The target is the GIY-YIG domain of UvrABC system protein C from Prochlorococcus marinus, a nuclease of bacterial DNA repair. The site is an arginine-rich helix, its flanking loops and the edge of a nearby strand.

Target sequence: NDPGCYLMKDGEDRLLYVGKSKKLRNRVRSYFRSGNELSPRISLMVRQVADIELIVTDNESEALTLESNLIKSHQPYFNV

The binder is an antibody Fv, starting from: VH: QVQLQQSGAELMKPGASVKISCKATGYTFKDYFIAWVKQRPGHGLEWIGEIYPKVNFINYNEKFKGKATFTADTSSNTAYMQLSSLTSEDSAVYYCARGGEKPTGLDYWGQGTTLTVSS VL: DIQMTQTTSSLSASLGDRVTISCRASQDIDDELNWYQQKPDGTVKLLIYYADNLESGVPSRFSGSGSGTDYSLTISNLEQEDIATYFCQQSKDDPWTFGGGTKLEIK

The two are predicted to dock like this:
């Protein structure tokens, strides 16, 4: 259970959302357990997810940098 | 009416592989995690890992990486666990169980599948 | 890994008794503690989730309590059908881990 980024993708392999976490698998699991009080916007995103990619980093600082770069380069619809 | 039906008992030789099935009925299969749990006689329960079938998100207990492989077939509402390179240490009862709503734990369990590995 | 300890491996009690089964975690698990019943035939049922919430369909004579590292399952007014092994399990962090179990016998 490592630090890094998770990339939420739809059924057409389009990137919906990028996030980071100290504990990637715990964070990703939380999106898919019912009763996890997600905002309406995030709930809409989750319903579209068909695939998830995880990119492990050595530490949180690298995860933050990677997240920023992925958001800049891909402009995912559900990232602010 | 949620039910998880597992495949029958297996008698295997060391070095072989086995695939255990877990067929779900009574709920929307792809929307819930399926966990796999090992129970050896005289030992407690060990969580092997879980799969979220909708997106094929898989989370293995590190102890079982390389031993167990999870798959799920959403068209047949069936989860599978393959155990490879069997040894006598793999002899156990194996359960599948549904990961319930937050924070509900493993709310429905299969009946268990007994695996015996003998030379 | 978070270790879960049930120090009592077996317990004998009489019909109608109240029993308490203890479970201790090696670190704070923030009430992410579940209890399961395994009958002699191997069937497993969830009894209590998130430390003290009764699962639907479970008799009210079962209750959970505790916080932090120390948790308990209480069974009041024991019935014959309560013959089983009881396991605690933490869902705070991977890998999820179980206690060693407490076997309940009725005499």
């Amino acid at each position: 259970n490592d630090p890094g980024c998770y990339l939420m993708k739809d059924g057409e392999d389009r990137l919906l959302y990028v996030g980071k976490s100290k504990k990637l698998r715990n964070r990703v699991r939380s999106y898919f357990r019912s009763g996890n009080e997600l905002s309406p916007r995030i709930s809409l995103m989750v319903r579209q997810v068909a695939d998830i990619e995880l990119i492990v980093t050595d530490n949180e600082s690298e995860a933050l940098t990677l997240e920023s770069n992925l958001i800049k380069s891909h402009q995912p619809y559900f990232n602010v | 009416q949620v039910q998880l039906q597992q495949s029958g008992a297996e008698l295997m030789k060391p070095g072989a592989s086995v695939k255990i099935s877990c067929k779900a009925t009574g709920y929307t299969f792809k929307d819930y995690f399926i966990a796999w749990v090992k129970q050896r006689p005289g030992h407690g329960l060990e969580w092997i890992g879980e799969i979220y079938p909708k997106v094929n998100f898989i989370n293995y207990n590190e102890k079982f990486k390389g031993k167990a492989t999870f798959t799920a077939d959403t068209s047949s509402n069936t989860a599978y666990m393959q155990l490879s390179s069997l040894t006598s240490e793999d002899s156990a009862v194996y359960y599948c169980a549904r990961g319930g709503e937050k924070p509900t734990g493993l709310d429905y369990w299969g009946q268990g599948t007994t695996l015996t590995v003998s030379s | 890994d978070i270790q879960m300890t049930q120090t009592t491996s077996s317990l004998s009690a009489s019909l109608g008794d109240r029993v308490t089964i203890s479970c201790r975690a090696s670190q704070d698990i923030d009430d992410e503690l579940n209890w399961y019943q395994q009958k002699p035939d191997g069937t497993v049922k969830l009894l209590i989730y998130y430390a003290d919430n009764l699962e639907s369909g479970v008799p009210s004579r079962f209750s959970g309590s505790g916080s932090g590292t120390d948790y308990s399952l209480t069974i009041s007014n024991l019935e014959q059908e309560d013959i089983a092994t009881y396991f605690c399990q933490q869902s705070k962090d991977d890998p999820w881990t179980f206690g060693g179990g407490t076997k309940l016998e009725i005499k």

Heavy- and light-chain residues carry H: and L:, target residues have no prefix, and numbering runs sequentially along each chain. All structures and outcomes here are computed from the modelled interface, not measured.

Initially, the target's R25, R29, F32 and R33 face the antibody, with K23 and N26 toward the light chain and V49, A50 and I52 beside CDR-H2. Each trial is built on and compared with the baseline, the best design so far.

We begin with H:F57L+H:E101Y. H:F57 lies against R25 and V28, and H:E101 against S34. If the binder takes on this pair, its engagement with the target will likely be impaired. The model cannot place the variant reliably, so there are no new contacts to read. Losing a broad ring or an acid near this basic surface could each be costly.

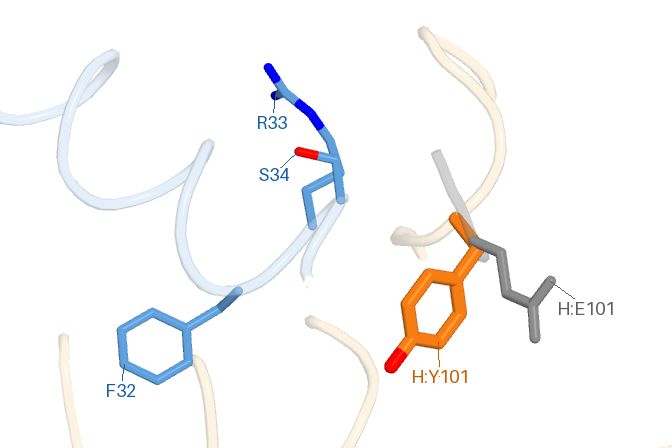
H:E101Y near F32, R33 and S34, with the old side chain gray, the new one orange and target residues blue. Here and below, any dashes link polar atoms that lie close in one sampled model; some don't hold up in repeat predictions, and the text doesn't count them.

The next trial is H:N59D+L:D94Y. H:N59 rests on R25, while L:D94 forms a salt bridge with R29. The pair is predicted to weaken binding, and the pose becomes uncertain. An acid beside R25 looks reasonable, but it may not compensate for replacing R29's partner with a bulky ring.

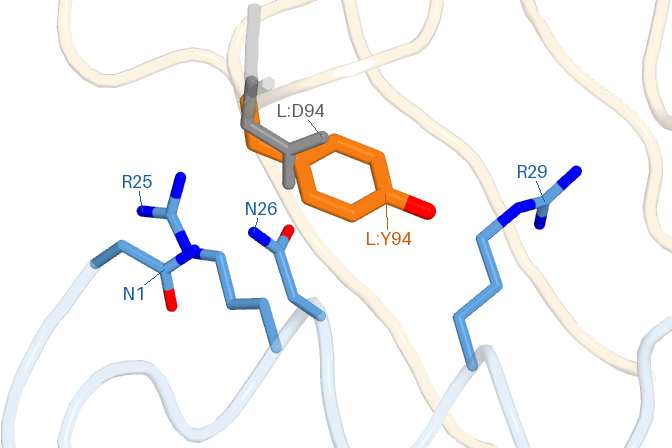
L:D94Y with N1, R25, N26 and R29.

In H:F33Y+H:E50Y+L:D93L, the original phenylalanine contacts R29, F32 and R33, H:E50 pairs with both those arginines, and L:D93 bridges to K23 and hydrogen-bonds to N26. The prediction: a far worse binder, with no dependable pose. Removing two acids that face positive charges is the likeliest cause, though the three changes cannot be separated.

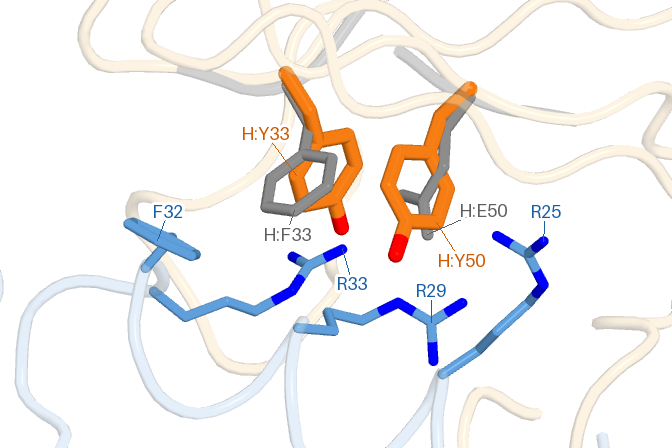
H:E50Y and H:F33Y, overlaid on the baseline pose, with R25, R29, F32 and R33.

H:G99F+H:G105S replaces two CDR-H3 glycines that only graze R33. Computed for this pair: weaker binding, with no settled placement. Glycine takes little room and permits unusual backbone angles, so the new side chains may crowd the arginine or reshape the loop.

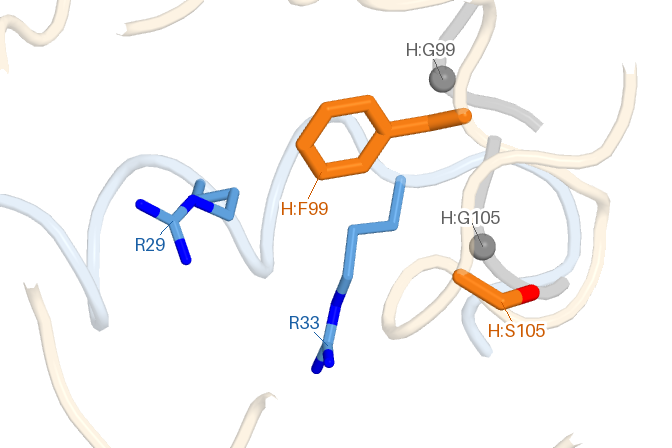
H:G99F and H:G105S beside R29 and R33.

H:I58T+L:D93S changes an isoleucine with no lasting target contact and the aspartate that holds K23 and N26. Here the predicted call is that binding is down, and the docking is unreliable. Serine can hydrogen-bond but has no charge to offer the lysine, which may explain the loss.

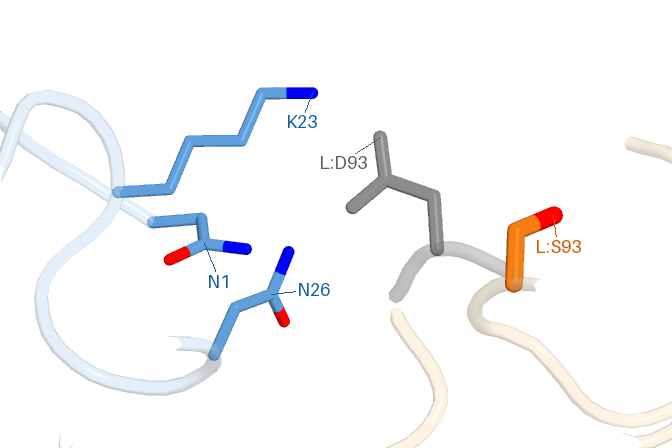
L:D93S with N1, K23 and N26.

H:K102Y+L:D94Y alters a lysine that brushes R33 and G35, along with the aspartate paired with R29. With these mutations, engagement will likely be impaired. No trustworthy pose emerges. Tyrosine at L:94 has now appeared in two losing pairs, which casts suspicion on it without isolating it.

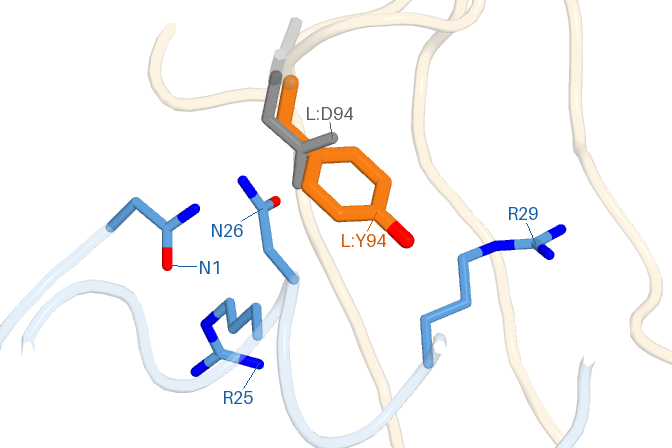
L:D94Y, from this pairing, with N1, R25, N26 and R29.

H:E101Y+H:P103L stays within CDR-H3, where the glutamate touches S34 and the proline makes no persistent contact. This is expected to weaken binding, and the geometry is again uncertain. H:E101Y is another repeat suspect, although removing proline could also loosen the loop.

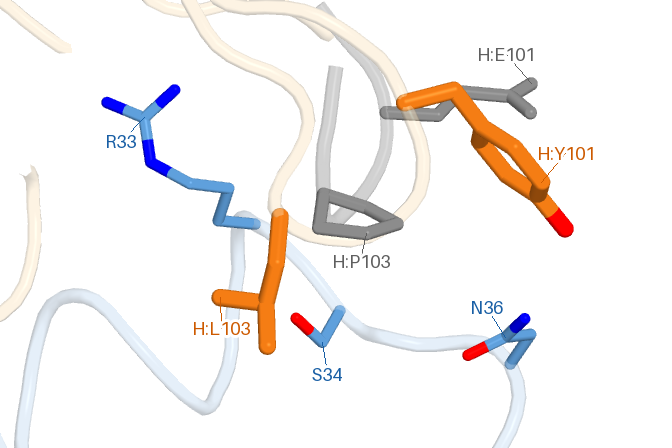
H:E101Y and H:P103L near R33, S34 and N36.

H:G99D+L:D94L changes the glycine at the edge of R33 and the aspartate bridging to R29. The prediction: a better binder, and both mutations enter the baseline. H:D99 forms salt bridges with R29 and R33, while L:L94 packs against R25 and R29 and makes a backbone hydrogen bond to N26. H:F57 gains contact with R29, although H:E50 loses its bridge to R33 and H:V55 leaves I52.

In effect, an acid has moved between chains. Arginine has a charged tip on a hydrocarbon stem, and the pair plausibly serves both, with aspartate for the tips and leucine for the stems.

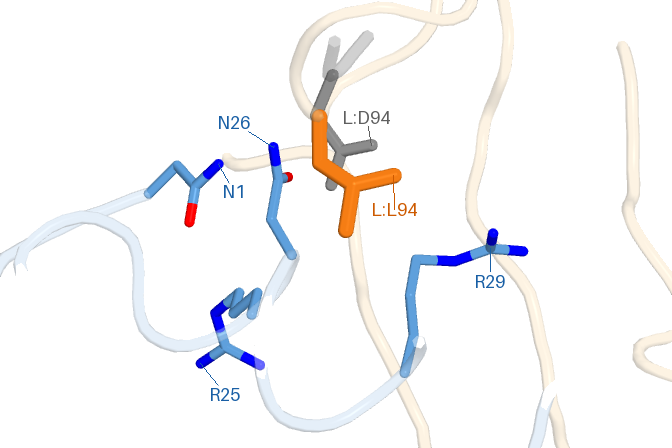
L:D94L with N1, R25, N26 and R29.

In the H:E50L+H:Y52H trial, the glutamate starts out paired with R29 and the tyrosine against F32. Computed for these changes: much weaker binding, without a credible pose. Leucine cannot balance the arginine's charge, and histidine offers F32 a smaller, more polar ring, so both may contribute.

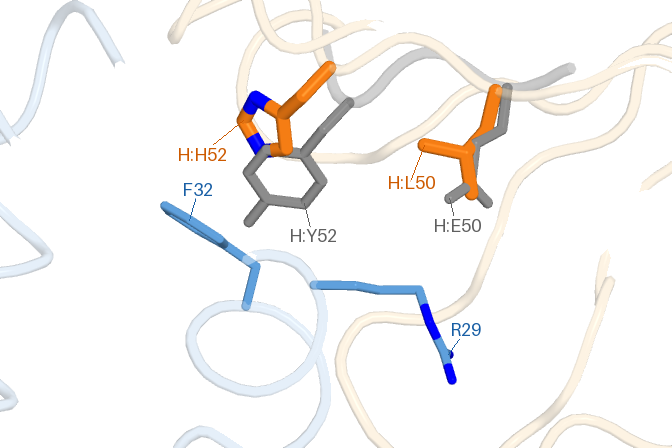
H:Y52H and H:E50L with R29 and F32.

Next comes H:N59W+L:W96E. In this baseline H:N59 both touches and hydrogen-bonds to R25, and L:W96 lies against R29. The modelled call is that binding is down. L:E96 does make a salt bridge with R29, but H:W59 keeps only the packing on R25. H:F57 also loses R29, L:D93 loses its packing on K23, and L:L94 loses its backbone bond to N26. The new bridge apparently cannot offset the disruption around it.

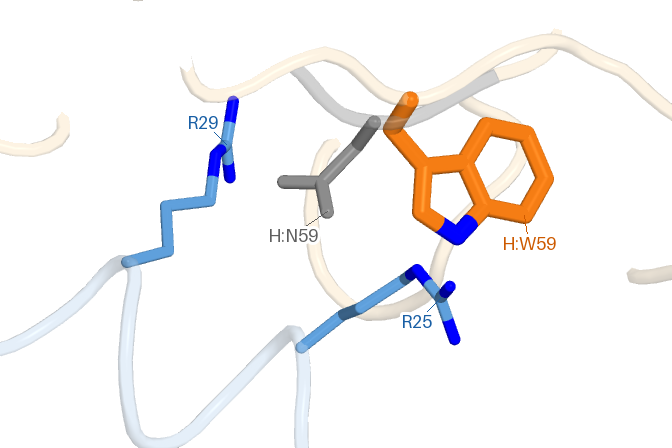
H:N59W beside R25 and R29.

H:D99G+H:E101Y removes the aspartate bridging R29 and R33 and the glutamate touching S34. If the binder takes on both, its engagement will likely be severely impaired, and the model finds no reliable placement. The drop exceeds those of the earlier H:E101Y pairs, which suggests that H:D99 matters, although the baseline differs too.

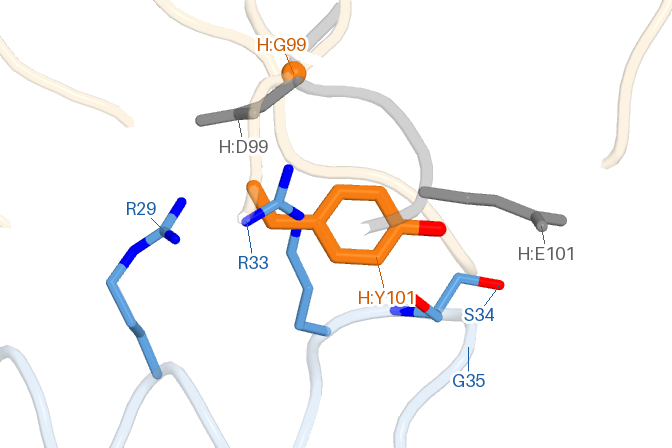
H:E101Y and H:D99G, overlaid on the baseline pose, with R29, R33, S34 and G35.

H:Y52R+H:N59G replaces the ring against F32 and the amide bonded to R25. This is predicted to weaken binding greatly, leaving the pose in doubt. Arginine brings positive charge toward an already basic surface, and glycine has no side chain for R25; either could hurt.

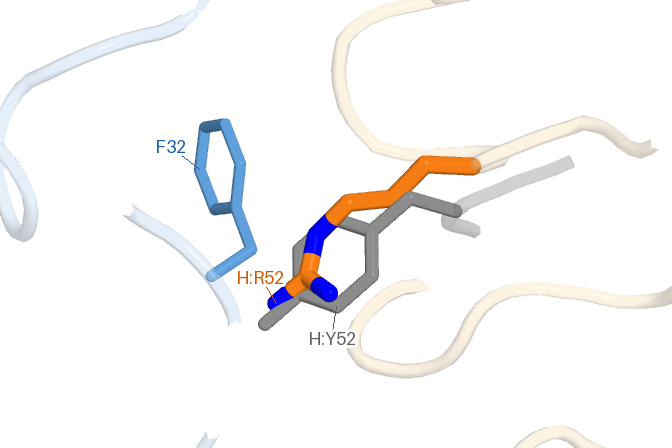
H:Y52R next to F32.

The next trial is H:V55L+H:K102I+L:W96D. H:V55 contacts F32, V49 and A50; H:K102 lies against R33 and shares a main-chain hydrogen bond with S34; L:W96 covers R29. The prediction: a better binder, so all three are carried forward. H:L55 keeps the valine's contacts and reaches I52, L:D96 bridges to R29, and H:I102 only skims S34. H:F33 and H:T104 gain packing on R33, and H:E50 on R29, while H:F57 loses I52 and L:D93 its packing on K23.

Fuller hydrophobic packing and better charge matching are both plausible reasons. An acid at L:96 has now featured in a loss and a gain, so its length or its companions probably matter.

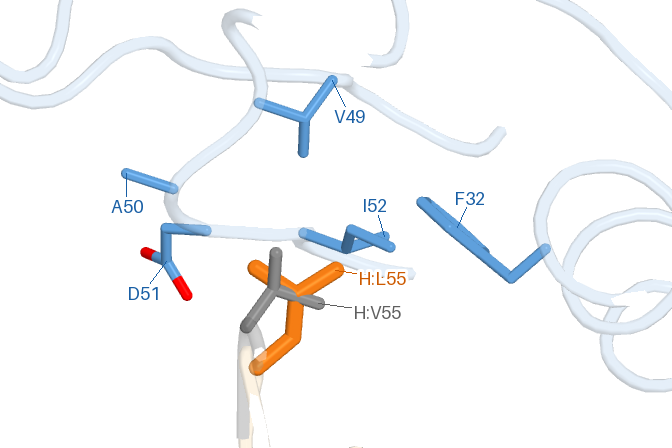
H:V55L with F32, V49, A50, D51 and I52.

H:E50V+H:I102A changes the glutamate that packs and pairs with R29 and the isoleucine just touching S34. Computed here: much weaker binding, with no well-defined pose. Since H:I102 makes so little contact, the lost acid is the stronger suspect. Tyrosine, leucine and valine at H:50 have all accompanied large losses.

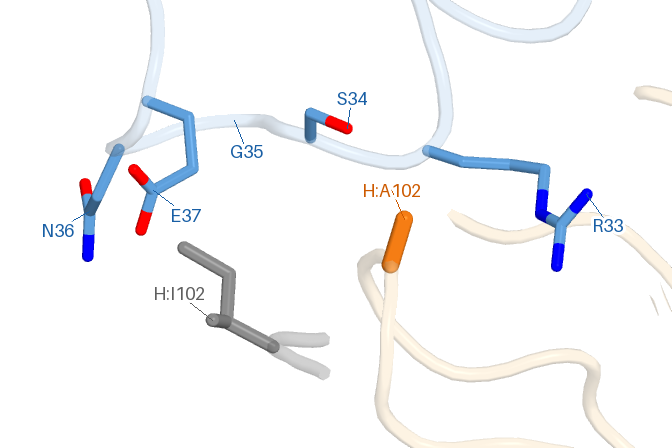
H:I102A, overlaid on the baseline pose, with R33, S34, G35, N36 and E37.

In H:F57G+L:D93E, the phenylalanine begins against V28 and R29, and the aspartate holds K23 and N26. The predicted call is that binding is sharply down, and the placement is unreliable. Glycine probably leaves a gap against the helix. Glutamate keeps the charge, but its extra length may also misalign the polar contacts.

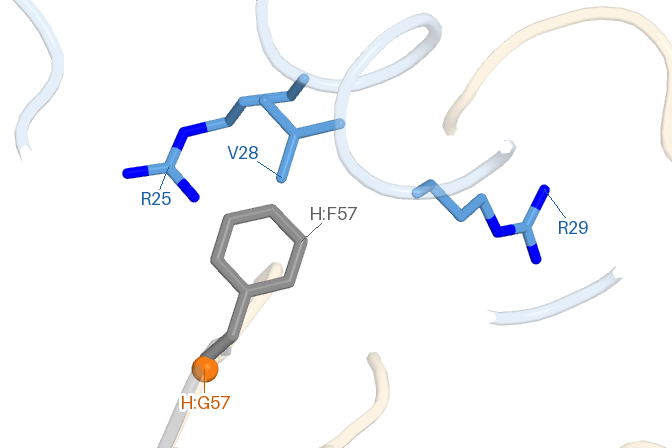
H:F57G, overlaid on the baseline pose, with R25, V28 and R29.

H:Y52S+H:T104G shrinks residues that rest on F32 and R33, respectively. With this pair, engagement will likely be badly impaired. Neither replacement holds a contact with the target, and both H:F33 and H:F57 lose their packing on R29. The small residues seem to remove support for their neighbours as well as their own contacts.

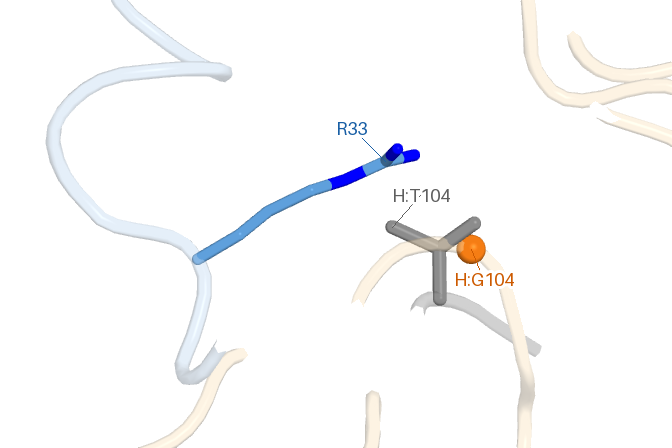
H:T104G near R33.

Then we have H:I58T+L:L94D. H:I58 now makes a backbone hydrogen bond to R25, and L:L94 packs on R25 and R29 with a backbone bond to N26. The pair is expected to weaken binding greatly, and no convincing pose results. Restoring this aspartate sacrifices leucine's packing and may crowd negative charge around R29, which already has acidic partners. H:I58T was also in an earlier losing pair and may share the blame.

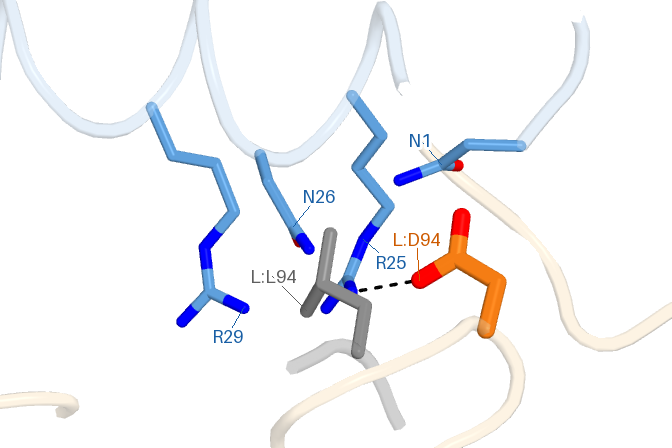
L:L94D with N1, R25, N26 and R29.

H:I102H+L:K92G changes two peripheral residues, the isoleucine skimming S34 and a lysine skimming N26. The prediction: a better binder, which becomes the baseline. H:H102 lightly touches G35, and L:G92 lightly touches N26 and R33. H:Y32 gains packing on S34, while H:F33 and H:T104 lose theirs on R33. These contacts do not readily explain the gain, though removing a lysine near a basic surface may help.

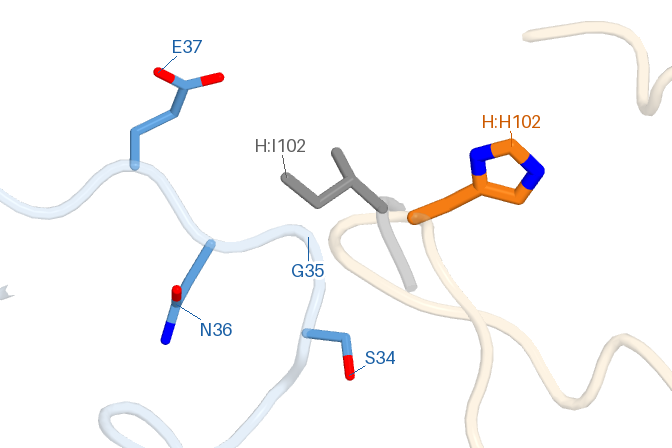
H:I102H with S34, G35, N36 and E37.

That design is the best overall, with a confidently modelled interface and predicted binding far better than at the start. It carries H:V55L+H:G99D+H:K102H+L:K92G+L:D94L+L:W96D.

Final sequence: VH: QVQLQQSGAELMKPGASVKISCKATGYTFKDYFIAWVKQRPGHGLEWIGEIYPKLNFINYNEKFKGKATFTADTSSNTAYMQLSSLTSEDSAVYYCARDGEHPTGLDYWGQGTTLTVSS VL: DIQMTQTTSSLSASLGDRVTISCRASQDIDDELNWYQQKPDGTVKLLIYYADNLESGVPSRFSGSGSGTDYSLTISNLEQEDIATYFCQQSGDLPDTFGGGTKLEIK

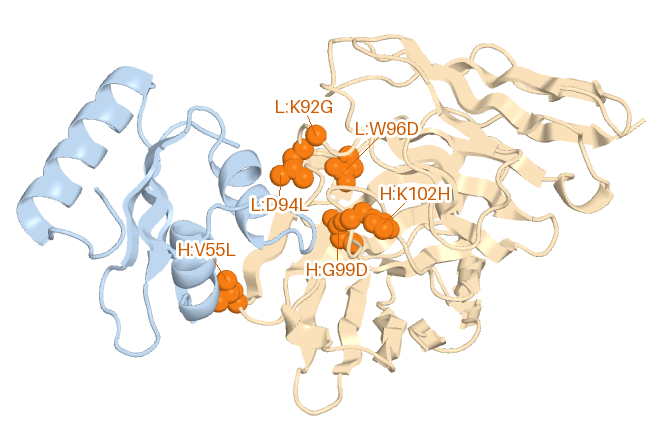
The final complex, with the target pale blue, the binder pale orange and side chains that differ from the start as orange spheres.

The predictions favor well-placed acids facing this target's basic residues. In the final model H:E50 and L:D96 pair with R29, H:D99 and L:E32 with R33, and L:D93 with K23 while also bonding to N26. The small amide of H:N59 and the backbone of H:I58 hold R25, and L:S91 adds backbone hydrogen bonds to R29 and R33.

Around those charges, the models favor nonpolar packing: aromatic rings at H:33, H:52 and H:57 against V28, R29 and F32, leucine at H:55 across F32, V49, A50 and I52, and leucine at L:94 along R25 and R29. H:102 appears more tolerant, and losing a lysine there or at L:92 accompanied predicted gains.

The predictions argue against removing the acids at H:50, H:99 or L:93, replacing the rings at H:52 or H:57, or putting tyrosine at H:101 or L:94. Nor is more negative charge always favored, as the aspartate variants at H:59 and L:94 suggest. Every trial combined mutations, so these preferences for individual positions remain inferences.